Shaping a nanobody against the U-box domain of ubiquitin conjugation factor E4 A

The starting design is a nanobody that sits across several loops and a neighbouring helix of the U-box domain of ubiquitin conjugation factor E4 A from Pongo abelii. Every structure and every effect on binding described here is computed rather than measured.

The target sequence: DACDEFLDPIMSTLMCDPVVLPSSRVTVDRSTIARHLLSDQTDPFNRSPLTMDQIRPNTELKEKIQRWLAERKQQ

The starting nanobody: QVQLVESGGGLVQPGGSLRLSCAASGFTVRRSSMTWVRQAPGKGPEWIATILRSGSTNYDDSTKGRFTISRDNAKNTLYLQMTSLKPEDTALYYCAKIGMPSGGSGEPGYQYRGPGTQVTVSS

Predicted starting complex, target first:
């Protein structure tokens, strides 16, 4: 089972490409926020204006998820 | 059936403290990202804080240091501890579960919300 930190807080699915929302500082999956921004150009947590070009990768979390997946594969 | 019920609001003097509760049923708070929001008359909703499924917390800067979000997973309840209250904190306070909206609430990112509890800070 995946660590709670690895799950998208909106969709509750394992994140494939975690990204940081700059104003709320919450990490979500890129596909989740991309879908949200099609209908509402805001951070879904605090409603601050947000566009896709402001999203930055959470590379530390992505590496943790990839390491966890690789460890399960070796078993 | 999902239900969120806030309590603990009321009239309090400036400088005072209150603890709000949000009792949840129909889903597990422990497995959810939960948030507190407030809305004063004539204003839009104002995000206060979120507690993620992992237990990590994020706060809006305007109330950071005075308000603390927490949960009791055994009681399936979310809390907001408020201190150093000011007249500008007067608002309807409600909790929400983060997720995809059902039933067309019109609040992006909030799957379910409660009816709220009124906090009034006045001498």
């Amino acid at each position: 089972d995946a660590c709670d930190e690895f799950l998208d807080p909106i969709m509750s699915t394992l994140m494939c490409d975690p990204v940081v929302l700059p104003s709320s500082r919450v990490t979500v999956d890129r596909s989740t926020i991309a879908r949200h921004l099609l209908s509402d150009q805001t951070d879904p947590f605090n409603r601050s204006p947000l566009t896709m070009d402001q999203i930055r990768p959470n590379t530390e979390l992505k590496e943790k998820i990839q390491r966890w997946l690789a460890e399960r594969k070796q078993q | 059936q999902v239900q969120l019920v806030e309590s603990g609001g009321g009239l309090v003097q400036p400088g005072g403290s209150l603890r709000l509760s949000c009792a949840a049923s129909g889903f597990t708070v422990r497995r959810s990202s939960m948030t507190w929001v407030r809305q004063a008359p004539g204003k839009g909703p104002e995000w206060i804080a979120t507690i993620l499924r992992s237990g990590s917390t994020n706060y809006d800067d305007s109330t950071k240091g005075r308000f603390t979000i927490s949960r009791d997973n055994a009681k399936n309840t979310l809390y907001l501890q408020m201190t150093s209250l000011k007249p500008e904190d007067t608002a309807l306070y409600y909790c929400a579960k983060i997720g995809m909206p059902s039933g067309g609430s019109g609040e992006p990112g909030y799957q379910y919300r409660g009816p709220g509890t009124q906090v009034t800070v006045s001498s």

Numbering runs sequentially along each chain and follows no antibody scheme. The binder's CDR3 loop lays Ile98 and Met100 over a nonpolar patch formed by target Ile10, Met11 and Phe45, while Thr50 and Leu52 of its CDR2 cover target Phe45, Pro9 and Val26. Binder Arg30 and Arg53 form salt bridges with target Asp4.

The first mutant is Leu52Arg, which replaces the CDR2 leucine resting on target Pro9 and Val26. Does predicted binding go down? Yes, sharply, and the start remains the working design. The mutant has no reliable placement, so its contacts are unknown. A long, charged side chain probably suits this nonpolar surface poorly.

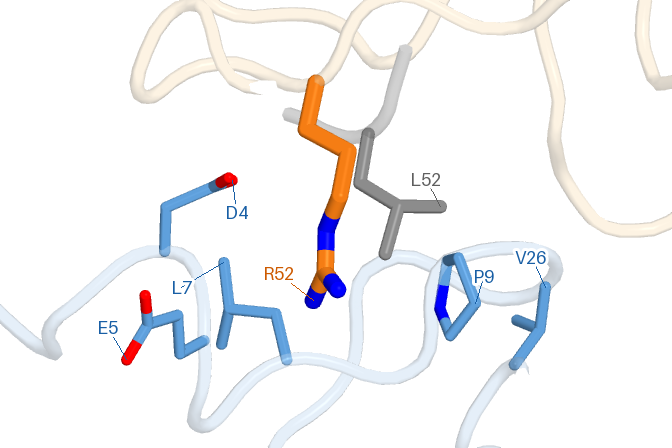
Leu52Arg is shown with the old side chain in gray, the new one in orange, and target Asp4, Glu5, Leu7, Pro9 and Val26 in blue. These views use one predicted model apiece and draw its polar contacts as dashes; a bond that most other predictions lack is treated as absent in the text.

Met100Phe changes the CDR3 methionine lying against target Ile10 and Met11. Is modelled binding tighter, looser or the same? Tighter, and this becomes the working design. The ring keeps both contacts and reaches Thr32, Arg35 and His36 on the target helix, although binder Pro108 leaves that histidine. Extending nonpolar packing onto the helix is the likely benefit.

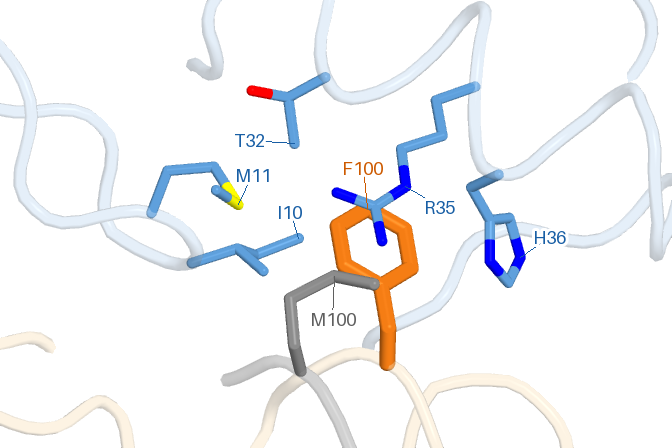
Met100Phe is shown with target Ile10, Met11, Thr32, Arg35 and His36.

Ser33Met and Thr50Pro come together. The CDR1 serine hydrogen bonds to the backbone of target Pro9, and the CDR2 threonine leans on target Phe45. Is the pair a predicted improvement? No, it is a long step backward and is dropped. No dependable complex emerges. Methionine may crowd the serine's site, or proline may distort the binder backbone, but their effects cannot be separated.

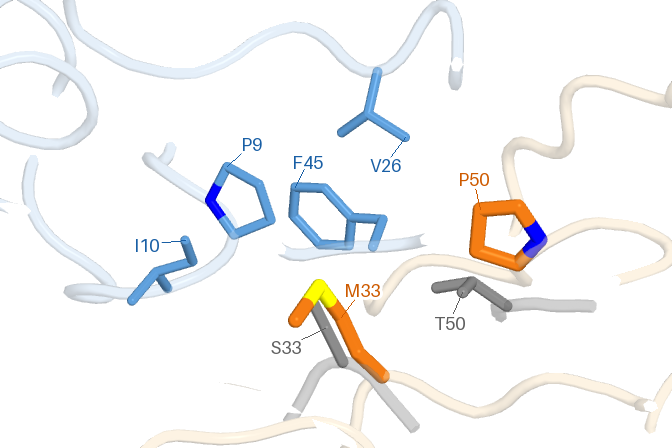
Ser33Met and Thr50Pro are shown with target Pro9, Ile10, Val26 and Phe45.

Leu52Asp replaces the CDR2 leucine, which now touches target Phe45 as well as Pro9 and Val26. Does computed binding fall? Yes, steeply, so leucine stays. Again the binder cannot be placed with confidence. Since charges of both signs fare badly, the likely problem is stripping water from a charged group against a nonpolar patch.

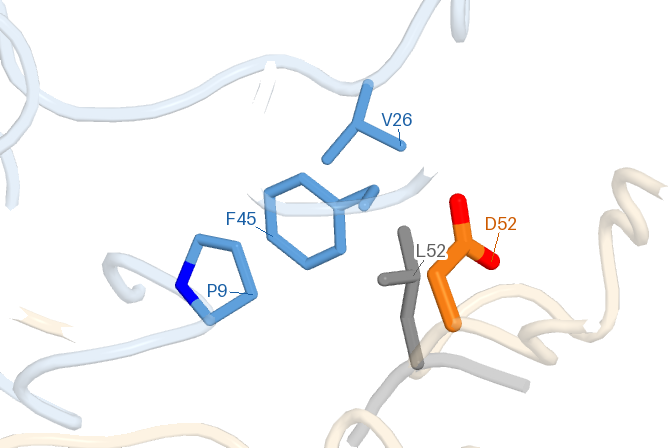
Leu52Asp is shown with target Pro9, Val26 and Phe45.

Ser105Gly trims a CDR3 serine that has no lasting contact with the target. What is the predicted verdict: tighter, looser or the same? About the same, and the working design stands. Glycine finds no steady partner either, suggesting that this side chain contributes little.

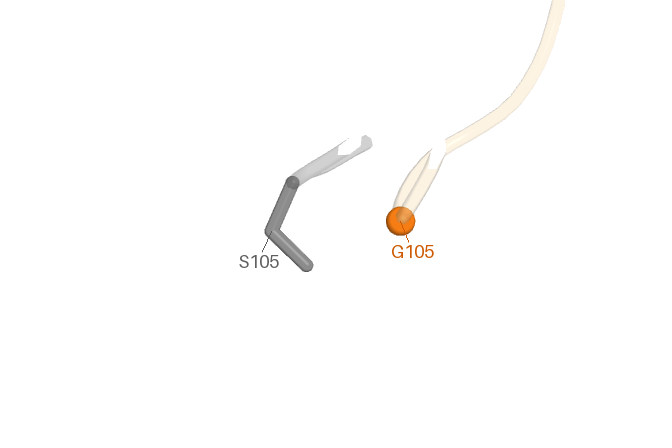
Ser105Gly is shown with no target residue near enough to draw.

Tyr110Asn replaces a CDR3 tyrosine that hydrogen bonds to the backbone of target Phe45 and lies against target Arg47. Does it improve modelled binding? No, it is far worse, and tyrosine stays. Asparagine holds no steady contact and the binder shifts: its Asn58 leaves target Val26, and its Phe100 leaves target Ile10 and Arg35. The tyrosine's reach seems to help position the whole nanobody.

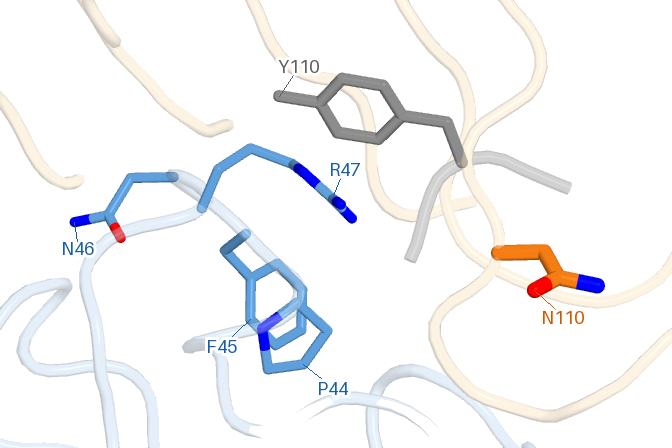
Tyr110Asn is shown with target Pro44, Phe45, Asn46 and Arg47.

Thr28Ser is paired with Asn58Leu. The CDR1 threonine has no steady target contact, while the CDR2 asparagine hydrogen bonds to the backbone of target Ser24 and touches Val26. Does predicted binding go down? No, it goes up, and both swaps join the working design.

Binder Ser28 also lacks a steady contact, and Leu58 only grazes target Ser24, Val26 and Phe45. However, binder Trp47 and Thr50 gain hydrogen bonds to the backbone of target Phe45, and the tryptophan trades target Ser24 for Arg47. Binder Arg30 loses its salt bridge to target Asp4, and binder Leu52 leaves target Pro9. This resettling may explain the gain, though neither swap can be credited alone.

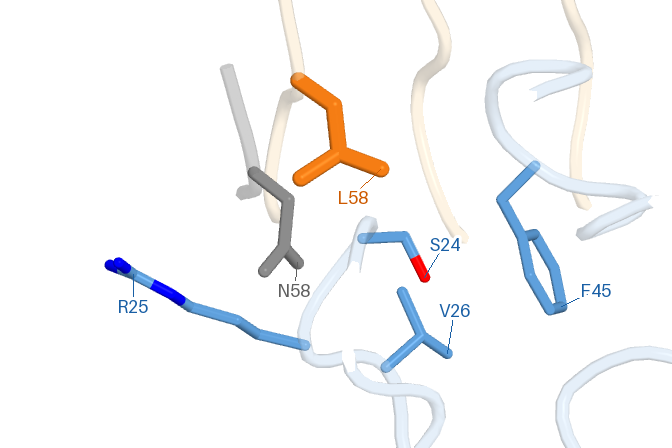
Asn58Leu is shown with target Ser24, Arg25, Val26 and Phe45.

Leu58Tyr puts a ring where the CDR2 leucine brushes target Ser24, Val26 and Phe45. Is binding expected to be tighter, looser or the same? Much looser, so leucine stays. Tyrosine presses on target Arg25 and Val26, and some earlier contacts return, but binder Trp47 and Thr50 lose their hydrogen bonds to target Phe45. The bulkier side chain appears to undo the resettling.

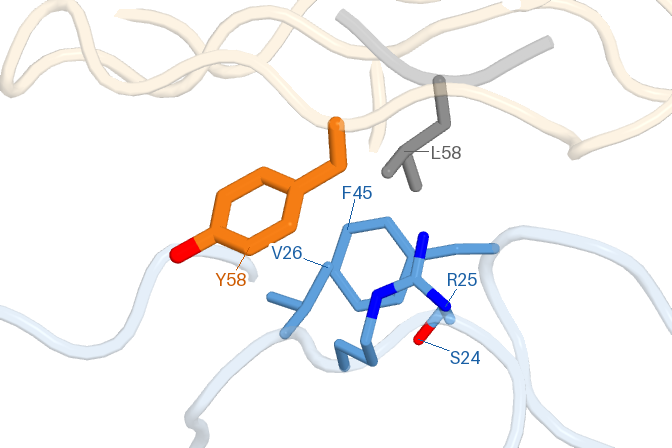
Leu58Tyr is shown with target Ser24, Arg25, Val26 and Phe45.

Gly99Leu and Tyr110Glu both alter CDR3. The glycine skims target Ile10, and the tyrosine now lies against target Arg47 and hydrogen bonds to it. Is this mutant a predicted improvement? No, it is a large setback and is discarded. It yields no trustworthy placement. Although glutamate could in principle pair with arginine, losing the ring, crowding the glycine's site, or both may outweigh that attraction.

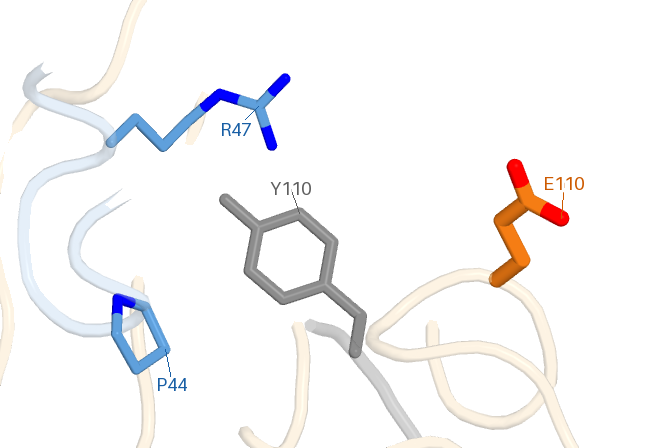
Tyr110Glu is shown with target Pro44 and Arg47, the mutant laid onto the earlier design's pose.

Phe100Leu comes with Gly109Ala, also in CDR3. The phenylalanine spans target Ile10, Met11, Thr32, Arg35 and His36, and the glycine just reaches that histidine. Does computed binding drop? Yes, and neither swap is kept. Leucine retains target Met11, Arg35 and His36, alanine settles against His36, and binder Pro108 loses target Asp40. Either the smaller leucine or the added methyl group could be responsible.

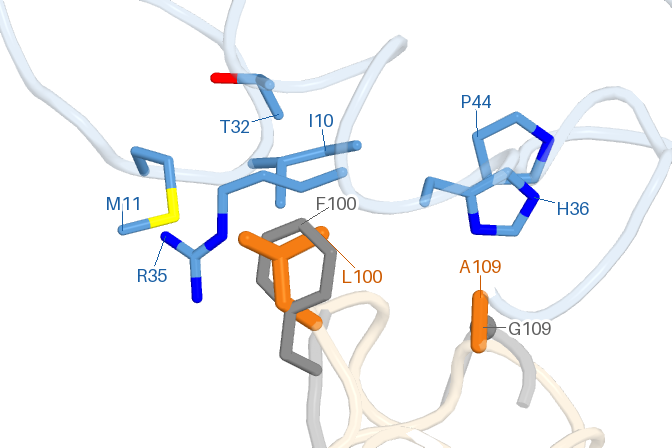
Phe100Leu and Gly109Ala are shown with target Ile10, Met11, Thr32, Arg35, His36 and Pro44.

Phe100Leu alone replaces the same ring between the target's loop and helix. Is predicted binding tighter, looser or the same? About the same, and the working design keeps phenylalanine. Leucine again holds target Met11, Arg35 and His36, which seems sufficient, perhaps helped by a new hydrogen bond from binder Ser102 to target His36. The previous loss therefore points to Gly109Ala, at least alongside leucine.

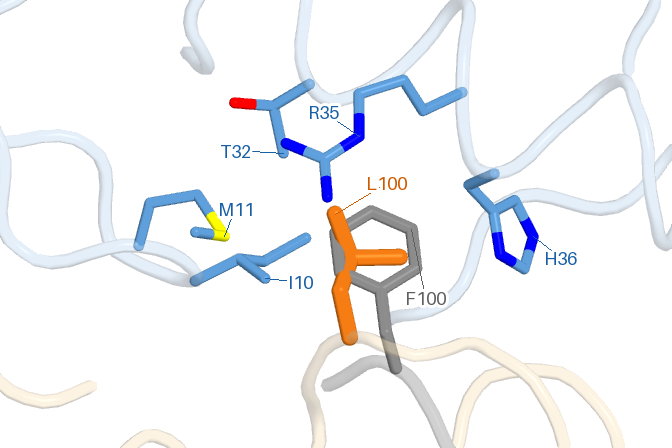
Phe100Leu is shown with target Ile10, Met11, Thr32, Arg35 and His36.

Arg31His changes a CDR1 arginine in faint contact with target Ser12. Does it improve modelled binding? No, it is on par and is not adopted. Histidine touches the serine just as lightly, so the arginine's charge probably matters little here.

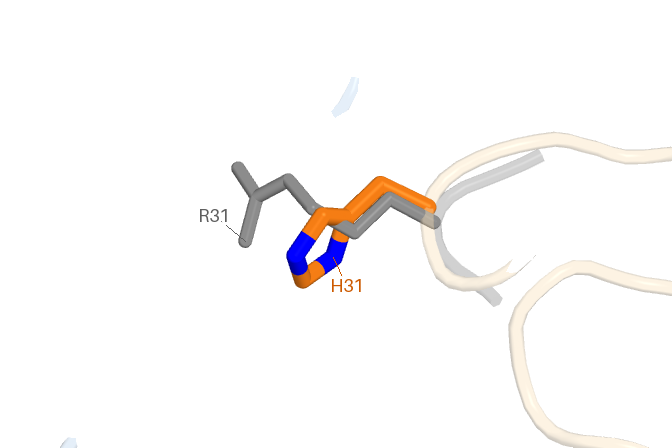
Arg31His is shown with no target residue near enough to draw.

Arg31Thr and Ser54His replace that arginine beside target Ser12 and a CDR2 serine that grazes target Asp4. Does predicted binding go down? No, it stays about level, and the working design is unchanged. Threonine still only brushes target Ser12, while histidine rests more fully on target Asp4. That added contact brings no evident benefit in this pair.

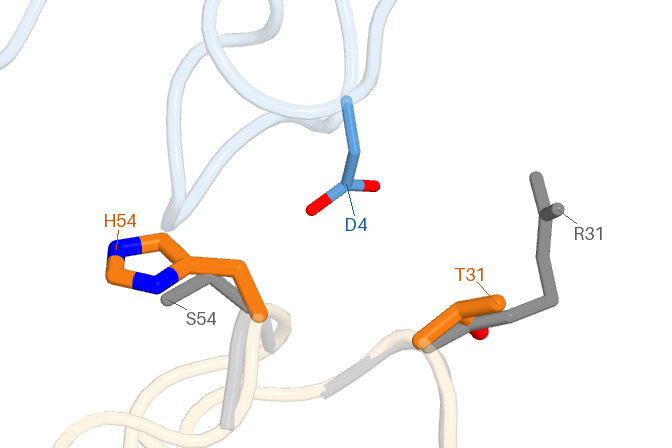
Ser54His and Arg31Thr are shown with target Asp4.

Phe100Gln puts an amide in place of the CDR3 ring covering target Ile10, Met11 and the helix. What is the computed verdict: tighter, looser or the same? Looser, so phenylalanine stays. Glutamine keeps only target Arg35. Because the similarly sized leucine is tolerated, polarity is the likelier cause than size.

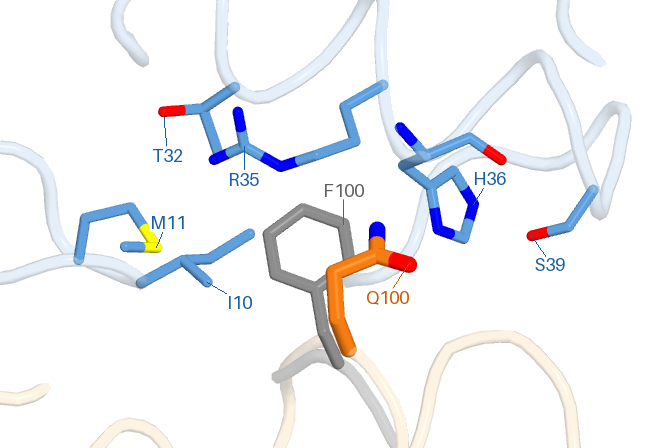
Phe100Gln is shown with target Ile10, Met11, Thr32, Arg35, His36 and Ser39.

Gly99Phe adds a ring to the CDR3 glycine that skims target Ile10. Is it a predicted improvement on the working design? No, it falls far behind and is dropped. As with the mutant carrying leucine here, no convincing complex forms. There may be no room for a large side chain, or the loop may need a backbone shape that glycine allows.

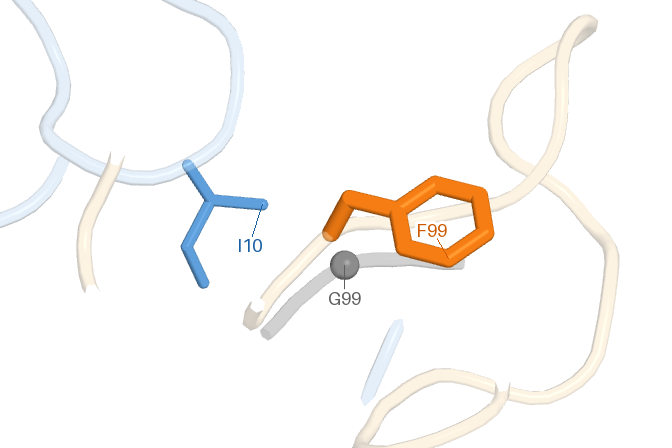
Gly99Phe is shown with target Ile10.

Arg31Leu is combined with Arg53Tyr. The CDR1 arginine grazes target Ser12, while the CDR2 arginine forms a salt bridge with target Asp4, lies on Pro9 and hydrogen bonds to Ser12. Does modelled binding fall? Yes, greatly, and both arginines stay. Leucine remains in light contact with target Ser12. Tyrosine covers target Leu7, Pro9 and Ser12 but makes neither polar interaction. Since other swaps at binder position 31 are tolerated, Arg53Tyr is the likelier cause, though it is not tested alone.

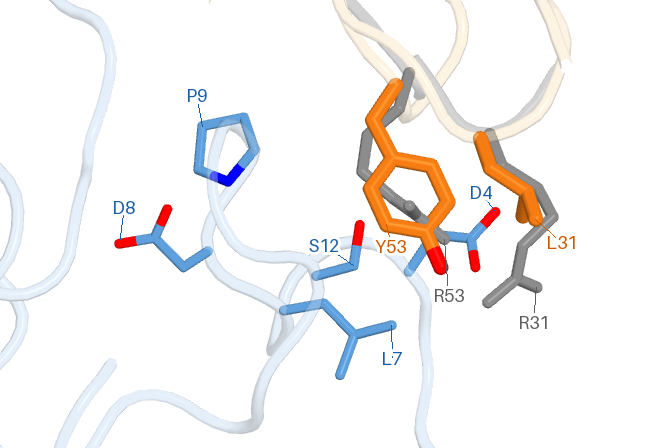
Arg53Tyr and Arg31Leu are shown with target Asp4, Leu7, Asp8, Pro9 and Ser12.

The best design overall carries Thr28Ser, Asn58Leu and Met100Phe. It is predicted to bind far better than the start, with a confidently modelled interface.

Its sequence: QVQLVESGGGLVQPGGSLRLSCAASGFSVRRSSMTWVRQAPGKGPEWIATILRSGSTLYDDSTKGRFTISRDNAKNTLYLQMTSLKPEDTALYYCAKIGFPSGGSGEPGYQYRGPGTQVTVSS

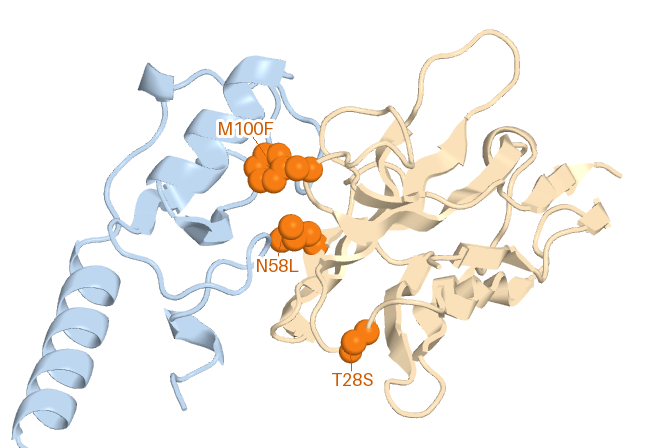
The whole final complex is shown with the target in pale blue, the binder in pale orange, and side chains that differ from the start as orange spheres.

Against this target, the predictions favor a nonpolar centre. Binder Leu52 covers target Val26 and Phe45, and binder Ile98 covers target Ile10, Pro44 and Phe45. Binder position 100 does best with phenylalanine or leucine, reaching from target Met11 to Arg35 and His36 on the helix.

Around that centre, they favor well-placed polar contacts: binder Arg53 with target Asp4 and Ser12, binder Tyr110 with target Arg47, and binder Ser33 with the backbone of target Pro9. Binder Trp47 and Thr50 hydrogen bond to the backbone of target Phase45, an arrangement seen with a modest leucine at binder position 58.

On the binder, positions 31, 54 and 105 appear tolerant of the swaps tried. The predictions argue against charge at 52, a polar amide at 100, a large ring at 58, bulk at 99 and a short side chain at 110. Less directly, they also discourage enlarging Gly109, giving up Arg53, or combining methionine at 33 with proline at 50.